A lone tryptophan sits among the phenylalanines, methionines and leucines of a largely helical site on the target, a DUF2017 domain-containing protein from Verrucomicrobiales. The starting design, a 68-residue minibinder, laid two helices across this surface. All structures and binding outcomes described here were computed rather than measured.

Target sequence: MIVLPTLNGGIKLVIEREQDWDNLKSISDDAAEDFSKRFSLLMDEDSMWDEIVEPELKDQFSSQVEFVEKQVELAFDNSVDDFEEELPEILITEEESKIWYGALNQARLSFEEKFRKEIEDLKETGEIENREVVRALFRNQFYFRFQSQIMDHTMD

Starting binder sequence: MSRRERRRPLRGILEQAREILAFLQQLKEYVRESDMDDDDKISIIFKIDAYIDFVQEVIEVVERLLRR

The predicted pose of the binder on its target:
Amino acid sequence: MIVLPTLNGGIKLVIEREQDWDNLKSISDDAAEDFSKRFSLLMDEDSMWDEIVEPELKDQFSSQVEFVEKQVELAFDNSVDDFEEELPEILITEEESKIWYGALNQARLSFEEKFRKEIEDLKETGEIENREVVRALFRNQFYFRFQSQIMDHTMD
Amino acid sequence: MSRRERRRPLRGILEQAREILAFLQQLKEYVRESDMDDDDKISIIFKIDAYIDFVQEVIEVVERLLRR
């Protein structure tokens, strides 16, 4: 996938292969876990986190993830199936790039919490036996590269 | 619960979130200055940055709630 700046301060995604669609569709699937509830363990016992702050965070993150999911679905449904004729593109405004950045961050946090032990084993032994974890690691690396390109093109 | 009654718990959360942010920023600088391999530094800083971004969102939400 190629990420390019636009003249309007946004970005353009150029879809080069079917795997790029698979990676983009996986953002909302990977971001489905709610990290905000786990953050309450760092707050004081009587903090009101669960009553006041967590609902607002959950609504914000869910809205970001839903926006990205719908934008990917719409672009995929409107794309041509022949990559040799014309490469599909997704246009993302500067404001929308902040929503995408947030959704990608949720997908990364969910991966780190879900597979923390398996990631540690990889660093120590150089081996991961579970193919699901290996595929999730490659998606997580895709999310990081994409976030880095959003920062480079839109966030000074 | 009234706006005044929510203000004290929200300020408590805000203070704790700011302390966590400061800790994460210090940890990031510690990693940058360490003798660690550059690839390991990049990987760890990448993870720290995801948590920094989350904590910054917490701070922004709590500040918004305090203004209501």

Each candidate was made from the best design so far, called the parent, and replaced it only by ranking higher.

## Candidate 1

Val61His and Leu65Phe gave a predicted loss. Both original side chains, late in the second helix, rested on a mostly aliphatic strip of the target: Ile52, Val53, Glu56 and Leu57. Rings may have fitted it poorly, although the complex could not be modelled reliably.

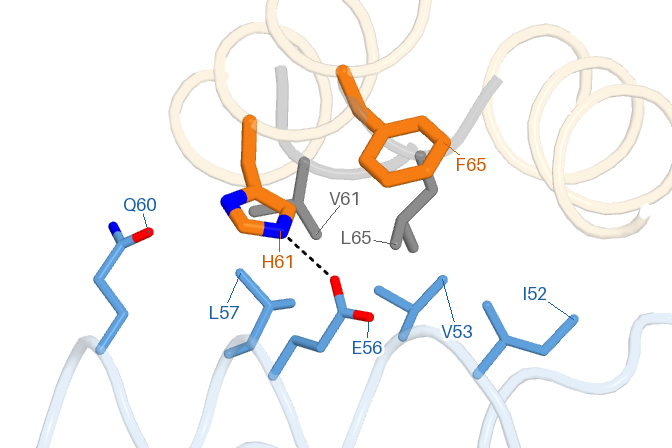
Val61His and Leu65Phe, with old side chains in gray, new ones in orange, and target Ile52, Val53, Glu56 and Leu57 in blue. Each close-up shows one of several predicted models, with close polar atoms joined by dashes; a bond that most other predictions lack is treated as absent in the text.

## Candidate 2

With Pro9Glu, Ile20Glu, Val61Ile and Leu65Tyr, the design ranked lower. Its placement was uncertain, but the glutamates replaced residues that had touched target Met48 and Leu42, nonpolar neighbors unlikely to welcome a charge.

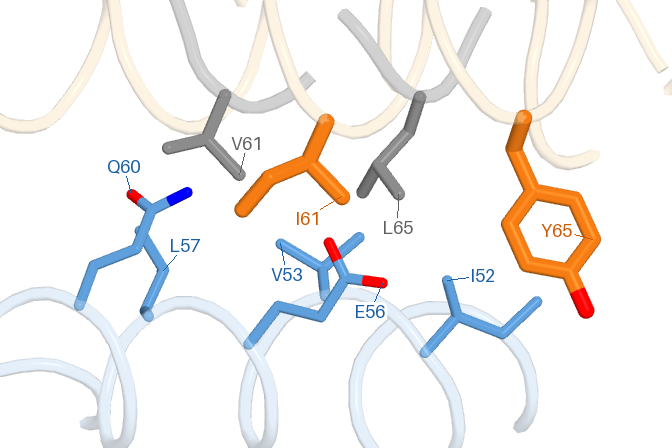
Val61Ile and Leu65Tyr beside target Ile52, Val53, Glu56 and Leu57.

## Candidate 3

Gln16Leu and Arg64Lys left predicted affinity about the same. Hydrogen bonds to target Asp44 and Gln60 disappeared, while contact with target Met43 and the salt bridge to Glu56 survived. Exposed hydrogen bonds often add little because water competes for them.

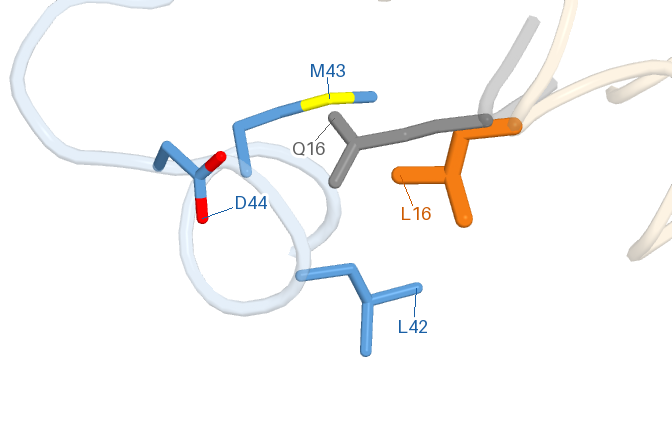
Gln16Leu with target Leu42, Met43 and Asp44.

## Candidate 4

Gln16Phe, Ala50Asp, Tyr51Ile and Glu57Tyr were predicted to weaken binding. They replaced side chains that had hydrogen-bonded to target Asp44, Glu113 and Gln60, but without a dependable structure the cause remained open.

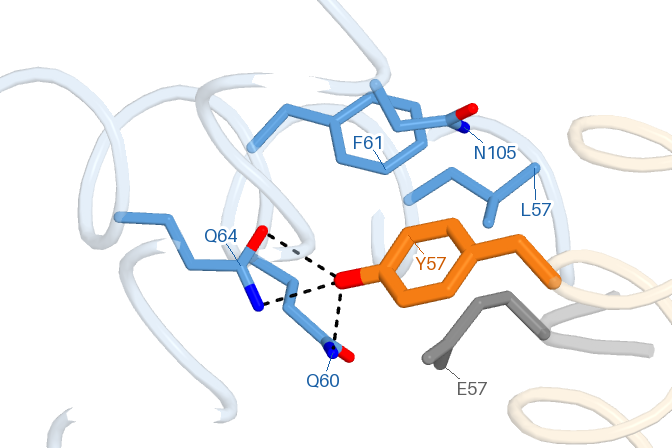
Glu57Tyr near target Gln60, Phe61 and Gln64.

## Candidate 5

After Arg6Phe, Ile20Lys, Glu57Pro and Leu65Phe, predicted affinity decreased. No clear binding arrangement emerged. Proline lacks the backbone hydrogen that a helix needs, so it may have distorted the second helix where it had met target Gln60 and Phe61.

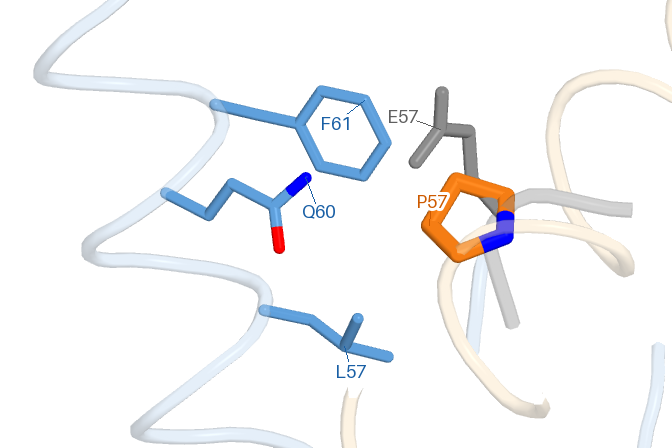
Glu57Pro opposite target Leu57, Gln60 and Phe61.

## Candidate 6

Met1Phe and Arg68Asn made no appreciable difference to the ranking. The parent's end residues had touched target Met48 and paired with target Glu56. Chain ends are often mobile and forgiving, but this candidate's position was too uncertain to explain the tie.

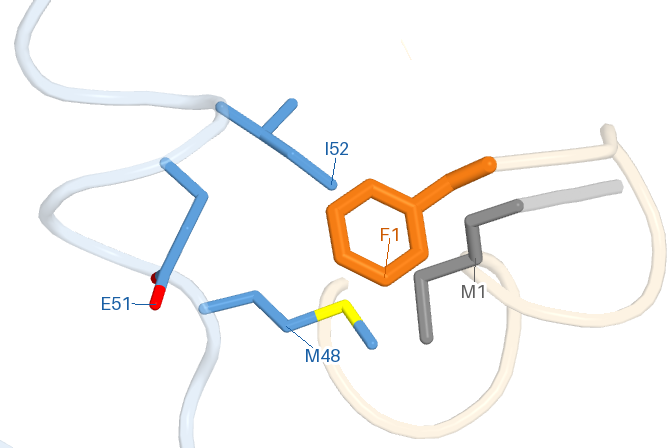
Met1Phe near target Met48, Glu51 and Ile52.

## Candidate 7

Tyr51Phe with Phe54His ranked below the parent. The binder's Phe54 had nestled among target Phe35, Ser36, Phe39, Phe61 and Leu109, a largely oily pocket probably ill suited to polar histidine. Position 51 also gave up the hydroxyl that had bonded to target Glu113. The new contacts could not be assigned.

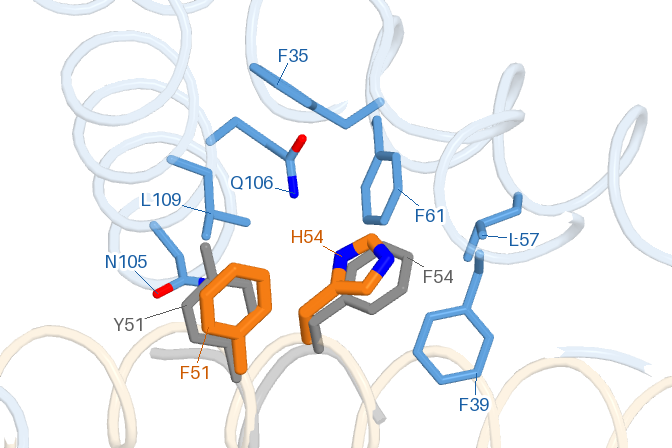
Phe54His and Tyr51Phe among target Phe35, Phe39, Phe61 and Leu109.

## Candidate 8

Lys47Arg and Ala50Thr ranked about level with the parent. Arginine formed a salt bridge to target Glu112 but traded one positive neighbor on the target, Lys123, for another, Arg116. Threonine added a hydrogen bond to target Arg108 and contact with Leu109. Lingering repulsion and the cost of burying polar groups may have limited the benefit.

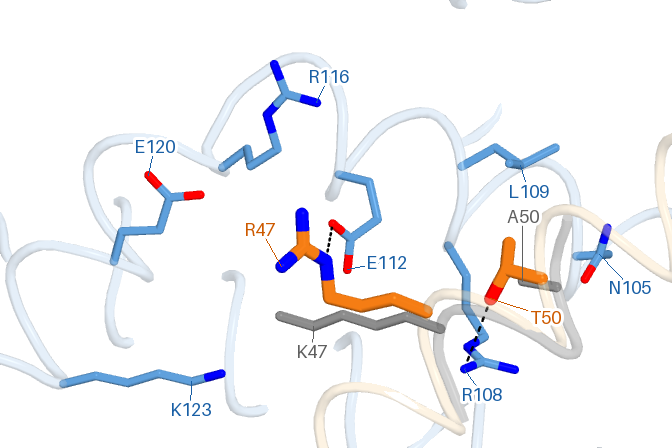
Lys47Arg and Ala50Thr with target Arg108, Leu109, Glu112, Arg116 and Lys123.

## Candidate 9

Ile13Met and Gln16Ile were predicted to be roughly neutral. Methionine reached the same target residues as isoleucine (Met43, Ser47, Met48, Trp49 and Val53), suggesting that either nonpolar chain could serve. Position 16 lost its hydrogen bond to target Asp44, while binder Ile20 gained contact with target Phe39.

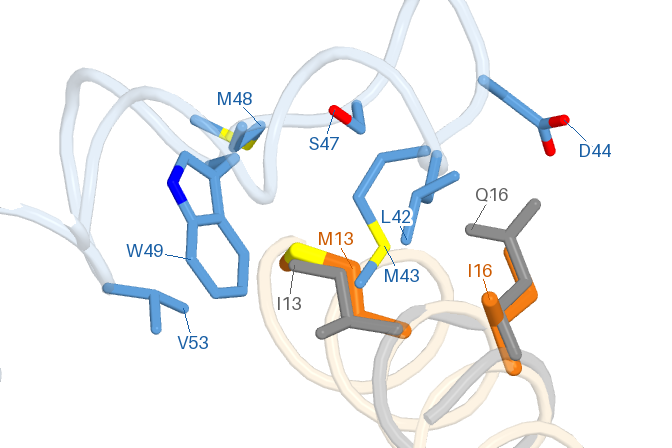
Ile13Met and Gln16Ile beside target Met43, Asp44, Met48 and Trp49.

## Candidate 10

Lys47Asn and Asp53Tyr produced a large predicted gain, and this candidate became the parent. Aspartate had contacted only Tyr101 on the target, whereas tyrosine lay across Tyr101, Gly102 and Asn105. Glycine leaves a shallow hollow on a helix, which a flat ring can cover. Asparagine only grazed the target but removed the positive charge near its Lys123. Either change, or both, could have been responsible.

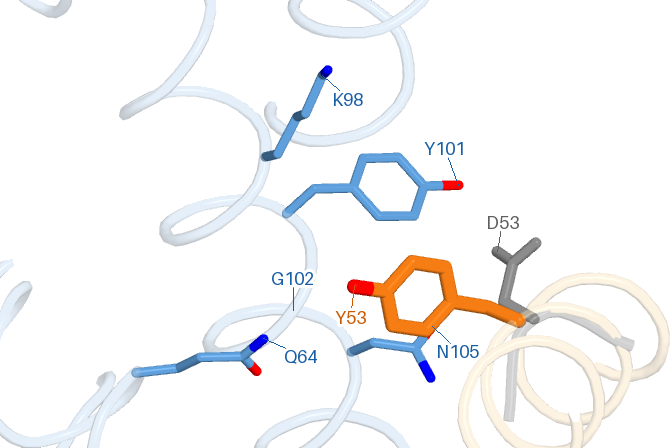
Asp53Tyr with target Tyr101, Gly102 and Asn105.

## Candidate 11

Leu10Phe, Tyr53Met, Glu57Asp and Arg68Phe lowered predicted affinity. Methionine no longer covered target Gly102, the shorter aspartate missed target Gln60, and the salt bridge from position 68 to target Glu56 vanished. New contacts, including one from position 10 to target Val53, apparently did not compensate.

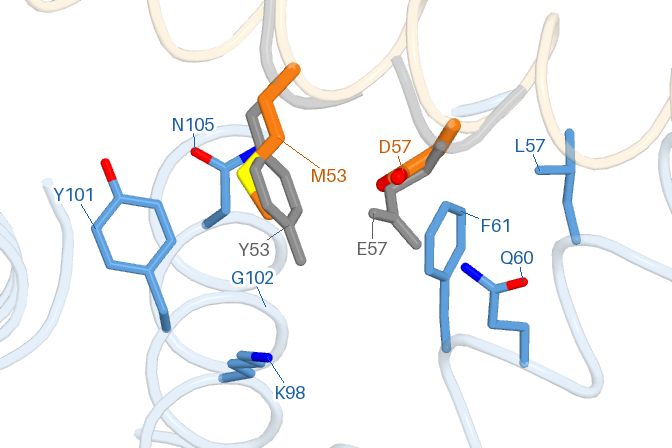
Tyr53Met and Glu57Asp near target Gln60, Phe61, Tyr101 and Gly102.

## Candidate 12

Leu10Tyr, Gln16Val, Tyr53Ile and Phe54Tyr brought a large predicted loss. The binder could not be placed with confidence. Removing the ring over target Gly102 and pushing a hydroxyl toward the target's phenylalanines were both plausible causes.

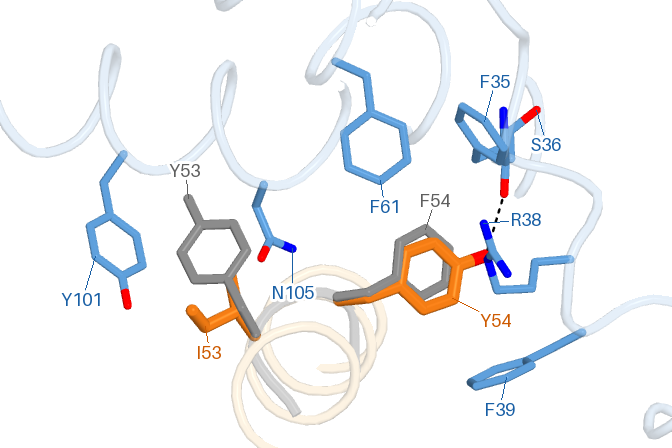
Phe54Tyr and Tyr53Ile with target Phe35, Phe39, Phe61 and Tyr101.

## Candidate 13

The combination of Leu10Tyr, Ala50Leu, Val58Leu and Arg68Lys ranked lower. Positions 10 and 50 touched more of the target, but position 58 lost target Leu57, and lysine scarcely reached target Glu56. Binder Met1, Arg6 and Ile13 also shed contacts, suggesting that the added bulk shifted the fit.

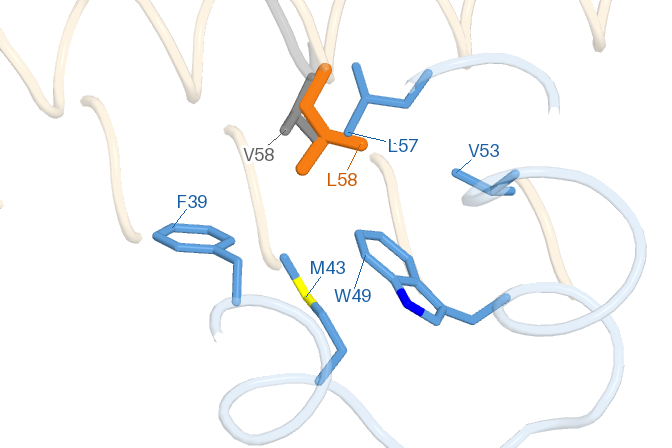
Val58Leu among target Phe39, Trp49 and Leu57.

## Candidate 14

Ala50Asp and Phe54Met were predicted to weaken binding. Aspartate paired with target Arg108 but sat near the like charge of target Glu112. Methionine lost target Ser36 and probably filled the pocket less fully than a ring, while binder Tyr51 lost contact with target Phe35.

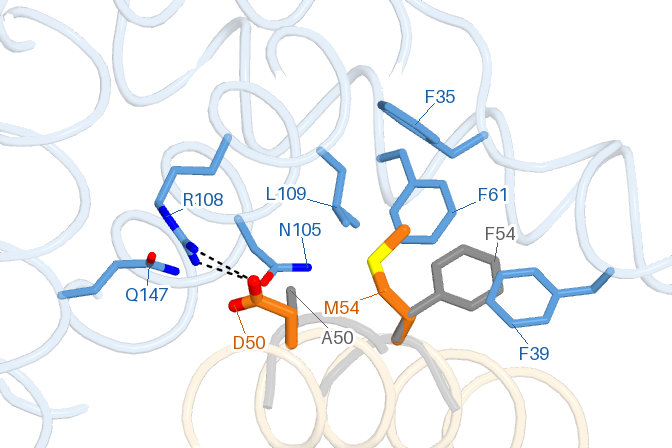
Phe54Met and Ala50Asp beside target Phe35, Phe39, Phe61 and Arg108.

## Candidate 15

With Pro9His and Asn47Leu, predicted affinity increased, and both changes were carried forward. Histidine kept contact with target Met48 and hydrogen-bonded to the backbone of target Asp46 and Ser47, which proline's side chain cannot do. Loops often leave such backbone groups available. Leucine settled against target Glu112, which asparagine had only brushed, and may also have contributed.

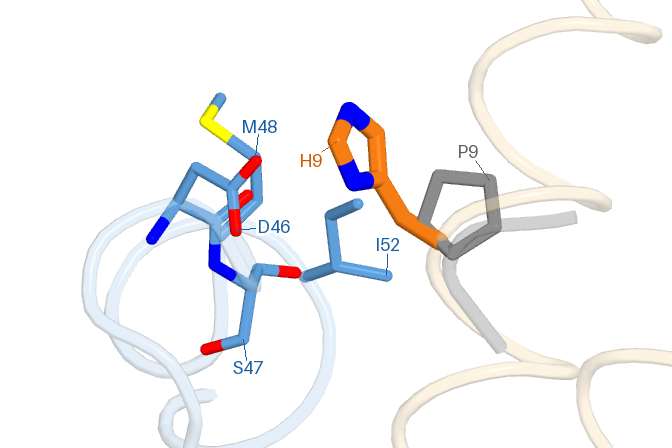
Pro9His with target Asp46, Ser47, Met48 and Ile52.

## Candidate 16

Phe46Tyr and Leu47Met left the ranking essentially unchanged. Tyrosine lost packing against target Arg108 but kept the backbone hydrogen bond to it and the contact with target Phe144. Methionine, like leucine, leaned on target Glu112, so both seemed adequate substitutes.

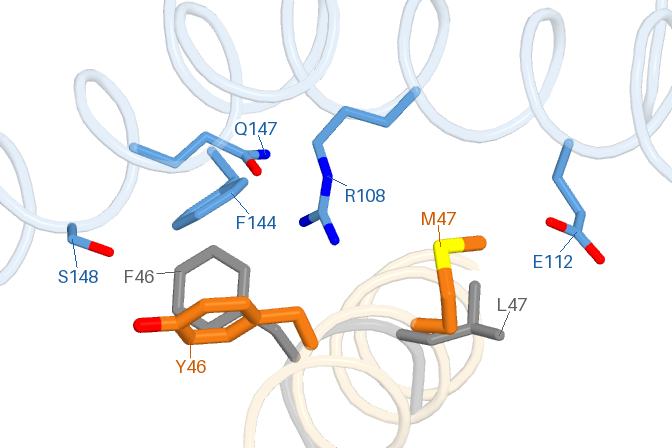
Phe46Tyr and Leu47Met near target Arg108, Glu112 and Phe144.

## Candidate 17

Leu10Asp, Phe54Trp, Val55Ser and Glu57Met sharply decreased predicted affinity. No trustworthy arrangement was found. Tryptophan may have overfilled the pocket, while aspartate and serine put polar groups where nonpolar ones had met target Ile52 and Phe39.

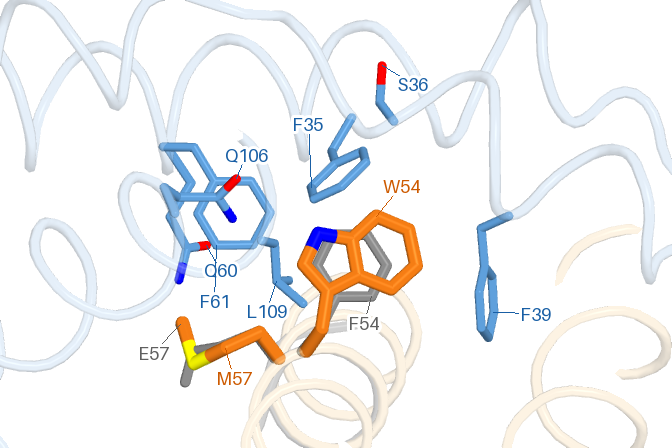
Phe54Trp and Glu57Met among target Phe35, Phe39, Gln60 and Phe61.

## Candidate 18

Gln16Arg, Asp39Gly, Ala50Leu and Glu57Gln were predicted to strengthen binding and were kept. Arginine replaced neutral hydrogen bonding to target Asp44 with a salt bridge and also bonded to the backbone of target Leu42. Leucine extended alanine's packing from target Leu109 to Asn105 and Arg108. Glutamine preserved the contacts with target Gln60 and Phe61, and position 39 had no lasting contact before or after. Arginine and leucine were the likeliest contributors, though neither was tested alone and Ala50Leu had also appeared in a lower-ranked candidate.

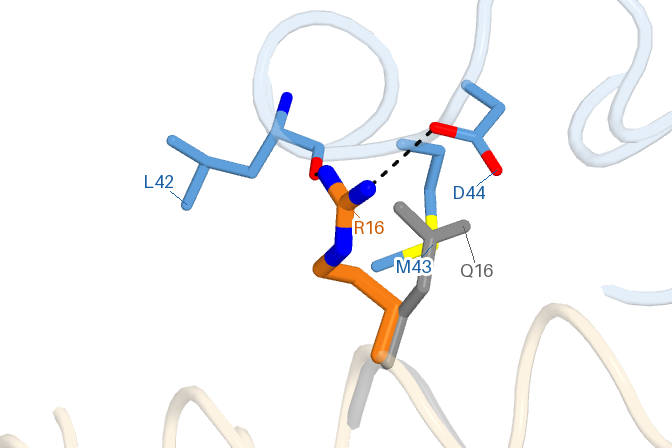
Gln16Arg with target Leu42, Met43 and Asp44.

## What the predictions favored

Candidate 18 was the best overall and ranked far above the start. It carried Pro9His, Gln16Arg, Asp39Gly, Lys47Leu, Ala50Leu, Asp53Tyr and Glu57Gln.

Final binder sequence: MSRRERRRHLRGILERAREILAFLQQLKEYVRESDMDDGDKISIIFLIDLYIYFVQQVIEVVERLLRR

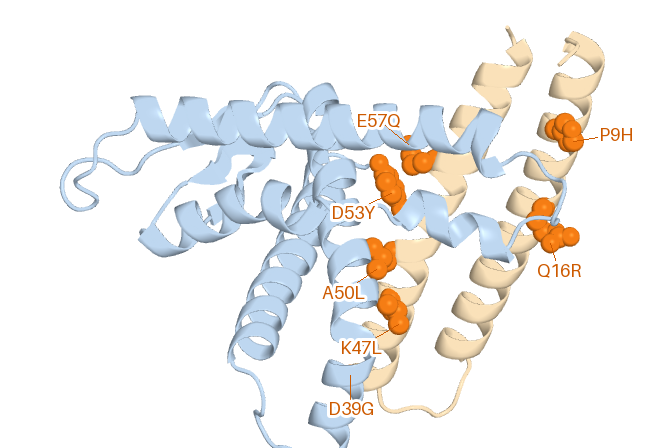
The final complex, with the target in pale blue, the binder in pale orange and side chains that differ from the start as orange spheres.

The predictions favored a closely fitted nonpolar center, with binder Phe54 in the target's phenylalanine pocket, Tyr51 and Val55 alongside, and Val58 and isoleucine or methionine at position 13 against target Trp49. Every candidate that replaced Phe54 ranked lower, although each carried other changes.

The predicted gains came around that center, always from changes made together. On the second helix, they favored tyrosine at 53 over target Gly102, an uncharged side chain such as leucine or methionine at 47 and, less certainly, leucine at 50. On the first, they favored histidine at 9 to bond with the target's loop backbone and arginine at 16 to pair with its Asp44.

The lower-ranked combinations suggested avoiding charges against the target's Leu42, Met48 and Ile52 and, on the binder, aspartate at 50, proline within the second helix and extra bulk at positions 10, 58, 61 and 65.